An asparagine on one helix of the target, a four helix bundle protein, is ringed by two lysines, a glutamate and a phenylalanine from the starting nanobody. Acidic residues and a methionine lie nearby. All structures and binding effects here are computed, and none is measured in a laboratory.

Target sequence: MYTYNFEKLEIWQLSKNLTVMIYNTTKDFPDSEKFGITNQLRRAAVSIPTNIAEGVNKTSEKERSRYLQIAYGSSMEVISLLLISNELNYIYSEDLEKCRIIINEISNKINAYNRKLNTHSKS

Starting nanobody: QVQLVESGGGLVRTGGSLRLSCAASGSTFSIDKFKWYRQAPGLQREWIATIYSSGEVRYASSVEGRFTGSRENEETVYLYLNNLEPEDTAVYYCEVFIYALVKSYWGQGTQVTVSS

Modelled complex:
């Protein structure tokens, strides 16, 4: 069975795990938010691993970095929406903190990856 | 392998009460939260309550005030169903989520039937 290159990347694995956590957590959100903040959170979460997967398969370092920047932005959107959800009493603090830890790890690893790309392109 | 067994379902009259339990076994990791769902025939599964490791419980608005969740220990939770109505008739399911595995596990459910 084939294993795609993005599956081997830690940042992709972490973002996949975050997405699963977001789907589990948002099942507890009010039905009135089904097309509101629930939908927005799930869309932003899914965007992270999909942009990582697409970016790392690009031949251009500039394009790879661009997709990783999109993934980074989506990770910031997820944490922003989670913080809002906490203020609305939709998400319990235990779930928020679990997500915050993994989002921080994702964003740090994306930044480290982008630094490597920028170093090589300067040469 | 994590296994869940729900129990405590049965036939009860309108206004009656039941206590459901969910017992988990086989986990080498701490269970971060238990969730209760229900599914009536022909309907989508509905979230009912989440019971956290802290003992905090969050409820769906449809059951708040009538249902009470509690955590006996790391492996067992209860759901107390009070003032039952025919609309509460469903198969009640327990889900556990384990953050360390990023994985959910489900029981097979316990039937609750509320007669008028």
């Amino acid at each position: 069975m084939y294993t795609y290159n993005f599956e081997k990347l830690e940042i992709w694995q972490l973002s996949k795990n975050l997405t699963v956590m977001i789907y589990n957590t948002t099942k507890d959100f009010p039905d009135s938010e089904k097309f509101g903040i629930t939908n927005q959170l799930r869309r932003a979460a899914v965007s992270i691993p999909t942009n990582i997967a697409e970016g790392v398969n690009k031949t251009s370092e500039k394009e790879r970095s661009r997709y990783l920047q999109i993934a980074y932005g989506s990770s910031m959107e997820v944490i922003s929406l989670l913080l809002i959800s906490n203020e609305l009493n939709y998400i319990y603090s235990e779930d928020l903190e679990k997500c915050r830890i993994i989002i921080n790890e994702i964003s740090n690893k994306i930044n480290a990856y982008n630094r490597k790309l920028n170093t090589h392109s300067k040469s | 392998q994590v296994q869940l067994v729900e129990s405590g379902g049965g036939l009860v009259r309108t206004g009656g009460s039941l206590r459901l339990s969910c017992a988990a076994s086989g986990s080498t990791f701490s269970i971060d939260k238990f969730k209760w769902y229900r599914q009536a025939p022909g309907l989508q599964r509905e979230w009912i309550a989440t019971i956290y490791s802290s003992g905090e419980v969050r409820y769906a608005s449809s059951v708040e005030g009538r249902f009470t969740g509690s955590r006996e220990n790391e492996e067992t939770v209860y759901l107390y169903l009070n003032n039952l109505e025919p609309e509460d008739t469903a198969v009640y399911y327990c889900e556990v989520f384990i953050y360390a595995l990023v994985k959910s596990y489900w029981g097979q459910g316990t039937q609750v039937t509320v007669s008028s």

Numbering runs sequentially along each chain rather than by an antibody scheme.

## Candidate 1: D32R

Predicted affinity after D32R, in CDR1, is greatly reduced. Binder Asp32 sits near the like-charged target Glu94, so arginine looks attractive, yet the candidate cannot be placed reliably on the target. The starting contacts do not explain why.

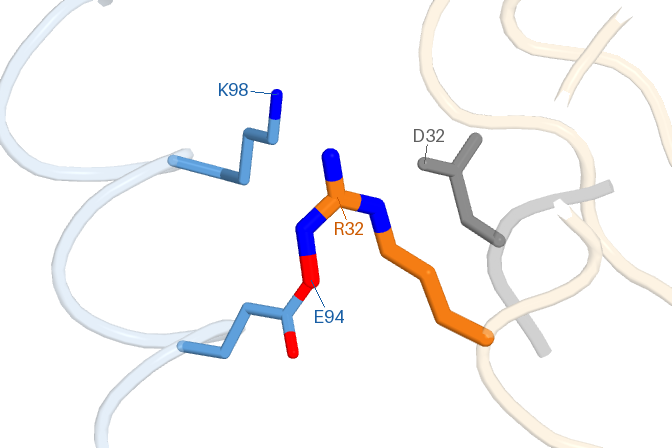
D32R, with the old side chain in gray, the new one in orange, and target Glu94 and Lys98 in blue. Each close-up shows one of several predicted models, with close polar atoms joined by dashes; only those that persist from model to model count as bonds in the text.

## Candidate 2: F97V

With F97V in CDR3, the binder is predicted to bind much less readily. Phe97 rests against target Met21 and Asn24, while the valine version finds no dependable binding position. Valine is probably too short to cover this surface.

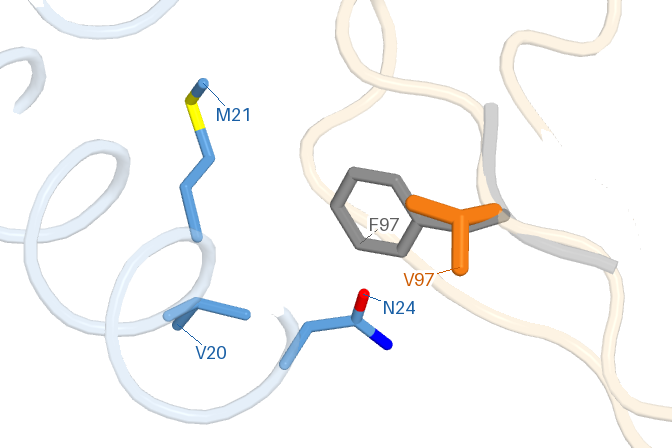
F97V beside target Val20, Met21 and Asn24.

## Candidate 3: Y99M

For the binder carrying Y99M in CDR3, modelled association is strongly disfavored relative to the start. Tyr99 lies against target Met21 and Lys98 and hydrogen-bonds to Asp95. Methionine keeps only the Met21 contact, and binder Phe97 loses its own contact there. A flexible, nonpolar chain seems a poor substitute for a ring with a hydroxyl.

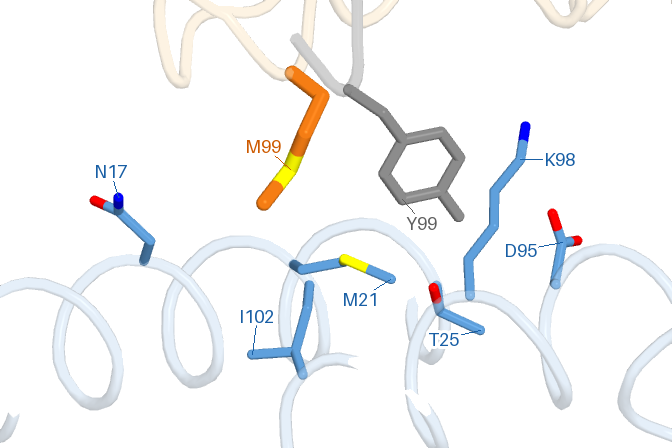
Y99M among target residues including Met21, Asp95 and Lys98.

## Candidate 4: S30P and R58K

Given S30P in CDR1 and R58K in CDR2, the binder is expected to bind better. Neither residue at position 30 makes a lasting target contact. Arg58 hydrogen-bonds to the target backbone at Asn89, whereas Lys58 reaches the backbone at Asp28 and Tyr90, leans on Asp28 and retains contact with Tyr92. Lysine may suit these backbone oxygens better, but the two effects cannot be separated. Both changes carry forward.

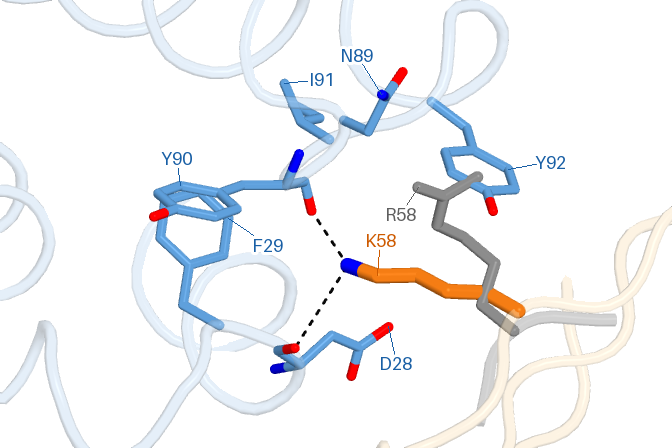
R58K with target Asp28, Asn89, Tyr90 and Tyr92.

## Candidate 5: T28E

T28E, in CDR1, is predicted to be roughly affinity-preserving. Neither threonine nor glutamate engages the target steadily, and binder Lys58 gives up its backbone bond to target Asp28 at no evident cost. The binder keeps Thr28.

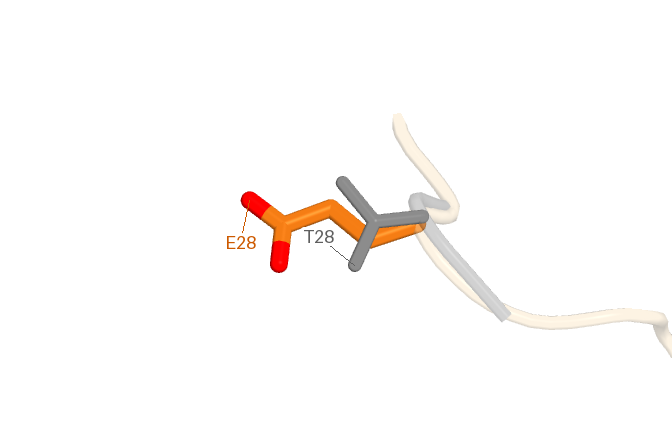
T28E, with no target residue near enough to draw.

## Candidate 6: K58I

Computed affinity after K58I, in CDR2, falls sharply. Isoleucine still touches target Tyr92, but its side chain cannot donate the lysine's hydrogen bonds. Binder Trp47 and Thr50 also lose their bonds to target Asp28, although binder Tyr37 gains one. A long, positive donor at 58 appears to support this polar network.

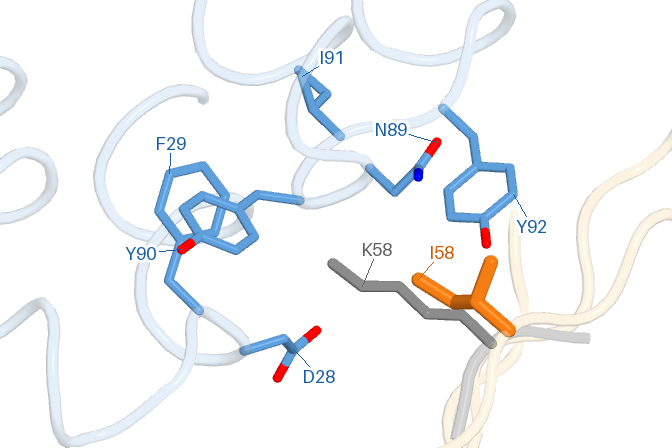
K58I with target Asp28, Tyr90 and Tyr92.

## Candidate 7: L101I

With L101I in CDR3, the binder is predicted to bind more readily. Neither isomer has a persistent target contact, and binder Lys58 loses its backbone bond to target Asp28, so the contacts leave the gain unexplained. This becomes the best design so far.

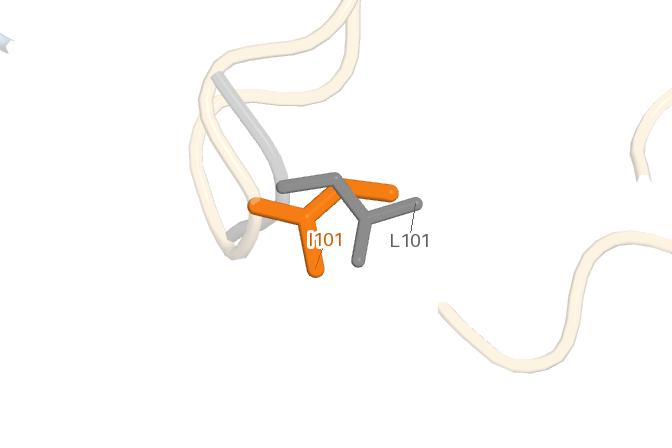
L101I, with no target residue within drawing range.

## Candidate 8: D32A and T50Y

For the binder carrying D32A in CDR1 and T50Y in CDR2, predicted association is heavily disfavored, and no convincing complex emerges. Alanine removes a like charge near target Glu94, while tyrosine replaces a small hydrogen-bond partner of target Asp28. Crowding by the ring is plausible, but either change could be responsible. Neither is kept.

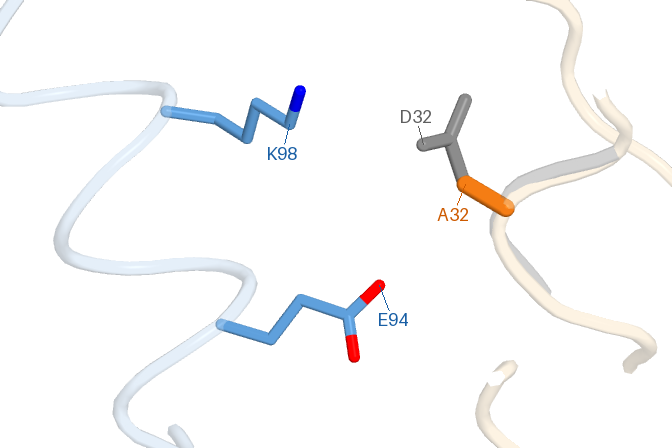
D32A laid onto the earlier design's pose, near target Glu94 and Lys98.

## Candidate 9: E56R

Given E56R in CDR2, the binder is expected to bind better. Glu56 only rests on target Tyr92. Arginine keeps that contact, hydrogen-bonds to Ser93 and forms a salt bridge with Glu94, so the gain likely comes from matching this acidic patch. Target Glu94 also switches its hydrogen bond from binder Ser53 to Ser54 and is no longer close to binder Asp32. E56R joins the best design so far.

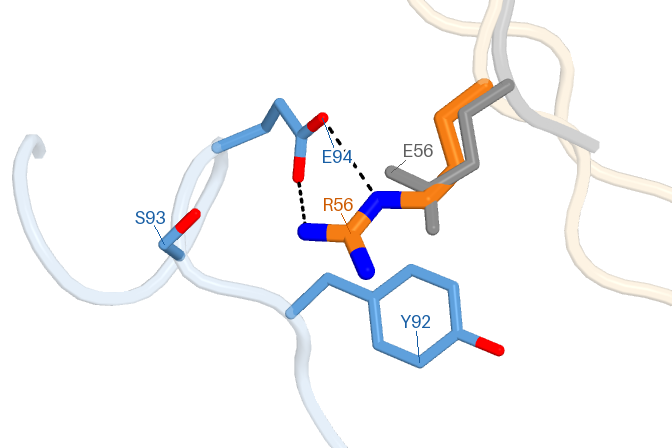
E56R with target Tyr92, Ser93 and Glu94.

## Candidate 10: K35L and S54G

The pair K35L in CDR1 and S54G in CDR2 is predicted to be severely affinity-lowering, with no trustworthy binding position. Leucine cannot reproduce the lysine's hydrogen bonds to target Asn24 or its salt bridge with Asp28. Glycine removes the serine side chain beside target Glu94. Either loss could contribute, and both changes are dropped.

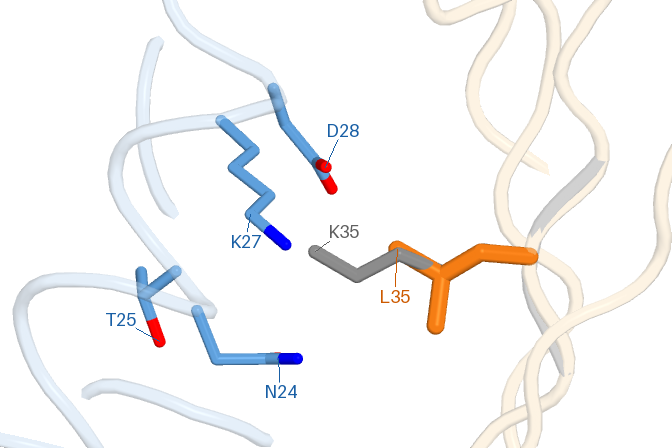
K35L laid onto the earlier design's pose, near target Asn24, Lys27 and Asp28.

## Candidate 11: K35Y and Y52R

Predicted affinity after K35Y in CDR1 and Y52R in CDR2 is far lower, and the binder's placement is uncertain. The pair removes both the charge facing target Asp28 and the ring lying on target Glu94 and Asp95. This candidate alone cannot apportion the loss, and it is set aside.

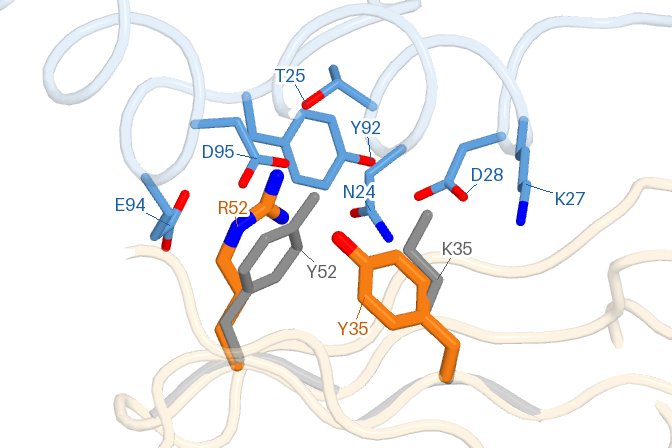
K35Y and Y52R laid onto the earlier design's pose, with target Asn24, Asp28, Glu94 and Asp95.

## Candidate 12: K33S

With K33S in CDR1, the modelled binder binds far less readily. Lys33 links target Asn24 and Asp95 through a hydrogen bond and a salt bridge, and serine seems too short to reach either. Binder Lys35 also loses its salt bridge with target Asp28, suggesting that the lysines support each other. Lys33 stays.

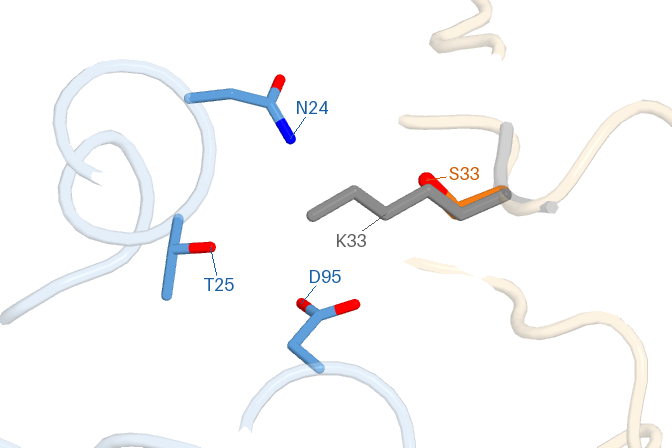
K33S with target Asn24, Thr25 and Asp95.

## Candidate 13: K58S and Y99F

For the binder carrying K58S in CDR2 and Y99F in CDR3, computed association is strongly disfavored relative to the best design so far. Ser58 touches target Tyr92 but lacks the lysine's salt bridge to Asp28 and backbone bond to Tyr90. Phe99 preserves the ring's packing but loses the hydrogen bond to target Asp95. The polar contacts apparently matter, though their shares are unknown. Neither change is kept.

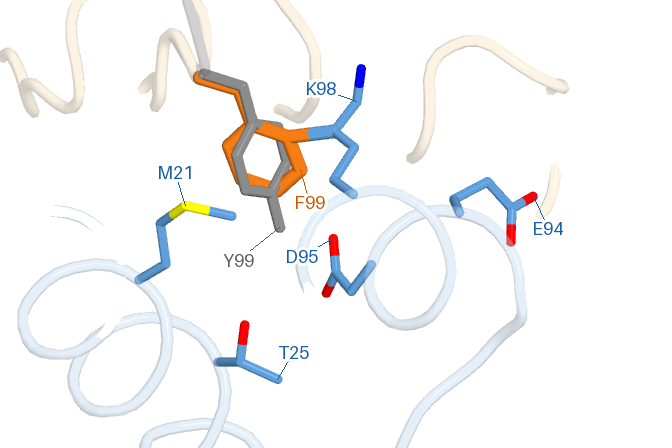
Y99F with target Met21, Asp95 and Lys98.

## Candidate 14: F97Y

Given F97Y in CDR3, the binder is expected to bind much worse. Tyrosine stays against target Asn24 but loses Met21. Its hydroxyl may fit poorly here and shift the ring off the methionine. Phe97 stays.

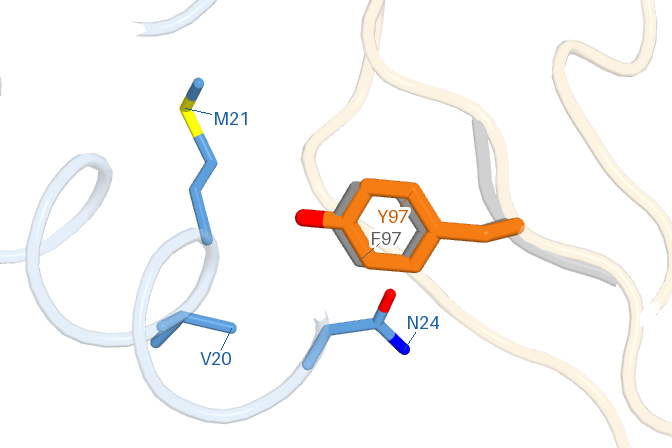
F97Y beside target Val20, Met21 and Asn24.

## Candidate 15: E95T

E95T, in CDR3, is predicted to be roughly affinity-preserving. Binder Glu95 hydrogen-bonds to target Asn24, while threonine makes no lasting contact, and binder Arg56 loses its bond to target Ser93. Asn24 has other partners, which may explain the tolerance. The change is not adopted.

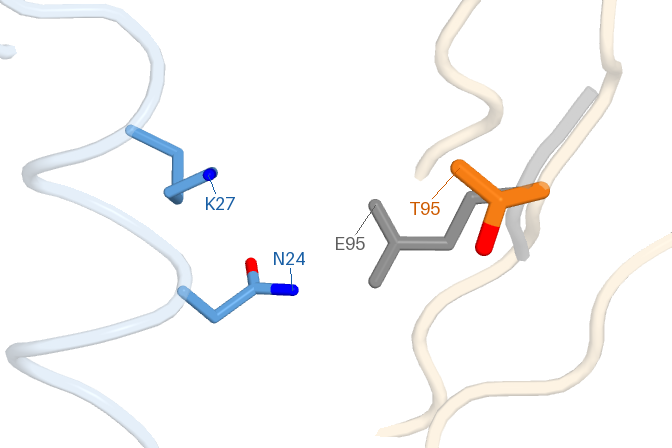
E95T near target Asn24 and Lys27.

## Candidate 16: Y52R

Predicted affinity after Y52R alone, in CDR2, is reduced. Arginine trades the tyrosine's packing and hydrogen bond on target Asp95 for a salt bridge. Meanwhile binder Lys33 stops packing against Asp95, and binder Asp32 loses a salt bridge to target Lys98. Arginine may compete with Lys33 for the same acid. The milder loss than in candidate 11 suggests that K35Y adds harm there. Tyr52 stays.

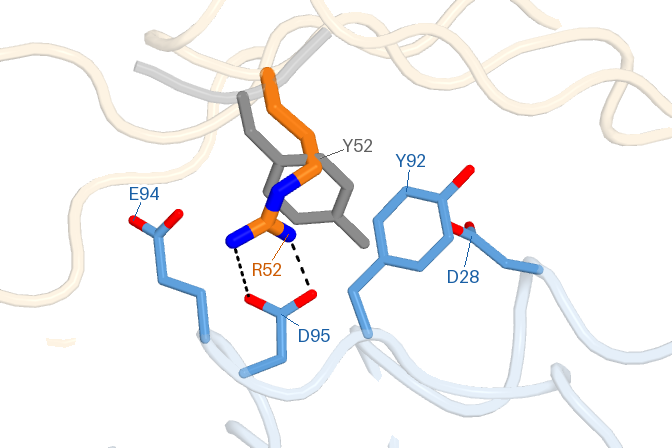
Y52R with target Tyr92, Glu94 and Asp95.

## Candidate 17: K33D

With K33D in CDR1, the binder is predicted to bind far less readily. Aspartate only grazes target Asn24 and cannot form the salt bridge with Asp95. Binder Lys35 and Trp47 also lose their salt bridge and hydrogen bond to target Asp28. As with serine, the missing reach and positive charge are the likely cause. Lys33 stays.

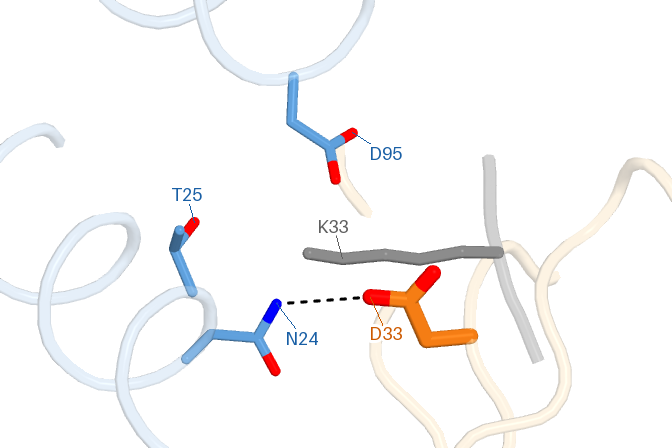
K33D with target Asn24, Thr25 and Asp95.

## The best design and what the predictions favor

The best design overall carries S30P, E56R, R58K and L101I, and is predicted to bind far better than the start.

Final sequence: QVQLVESGGGLVRTGGSLRLSCAASGSTFPIDKFKWYRQAPGLQREWIATIYSSGRVKYASSVEGRFTGSRENEETVYLYLNNLEPEDTAVYYCEVFIYAIVKSYWGQGTQVTVSS

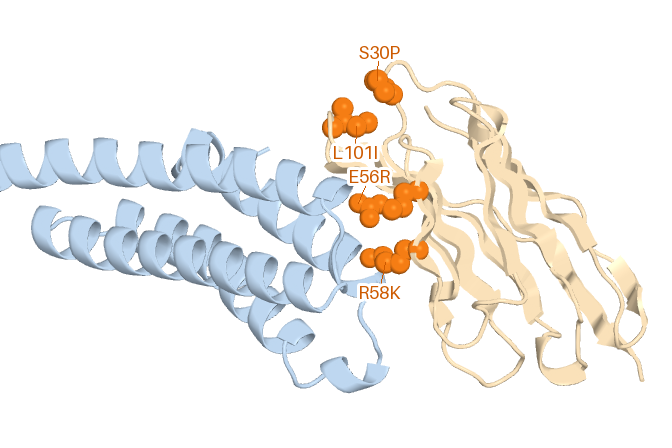
The final complex, with the target in pale blue, the binder in pale orange, and side chains that differ from the start as orange spheres.

The predictions favor long, positive side chains facing the target's acids: binder Lys33 at Asp95, Lys35 and Lys58 at Asp28, and Arg56 at Glu94. Lys33 and Lys35 also hydrogen-bond to target Asn24, although Lys35 is changed only alongside other positions.

They also favor particular rings: binder Phe97 on target Met21, and binder Tyr52 and Tyr99, which combine packing with hydrogen bonds to target Asp95. Binder positions 28 and 95 tolerate the changes tried, while Pro30 and Ile101 have no steady contact to explain their role.

The predictions argue against making the interface lysines short, nonpolar or acidic, and against shrinking Phe97 or giving it a hydroxyl. Extra positive charge is favored only where it fits: arginine improves predicted binding at 56 but weakens it at 52 and, severely, at 32, where the final design's aspartate pairs with target Lys98.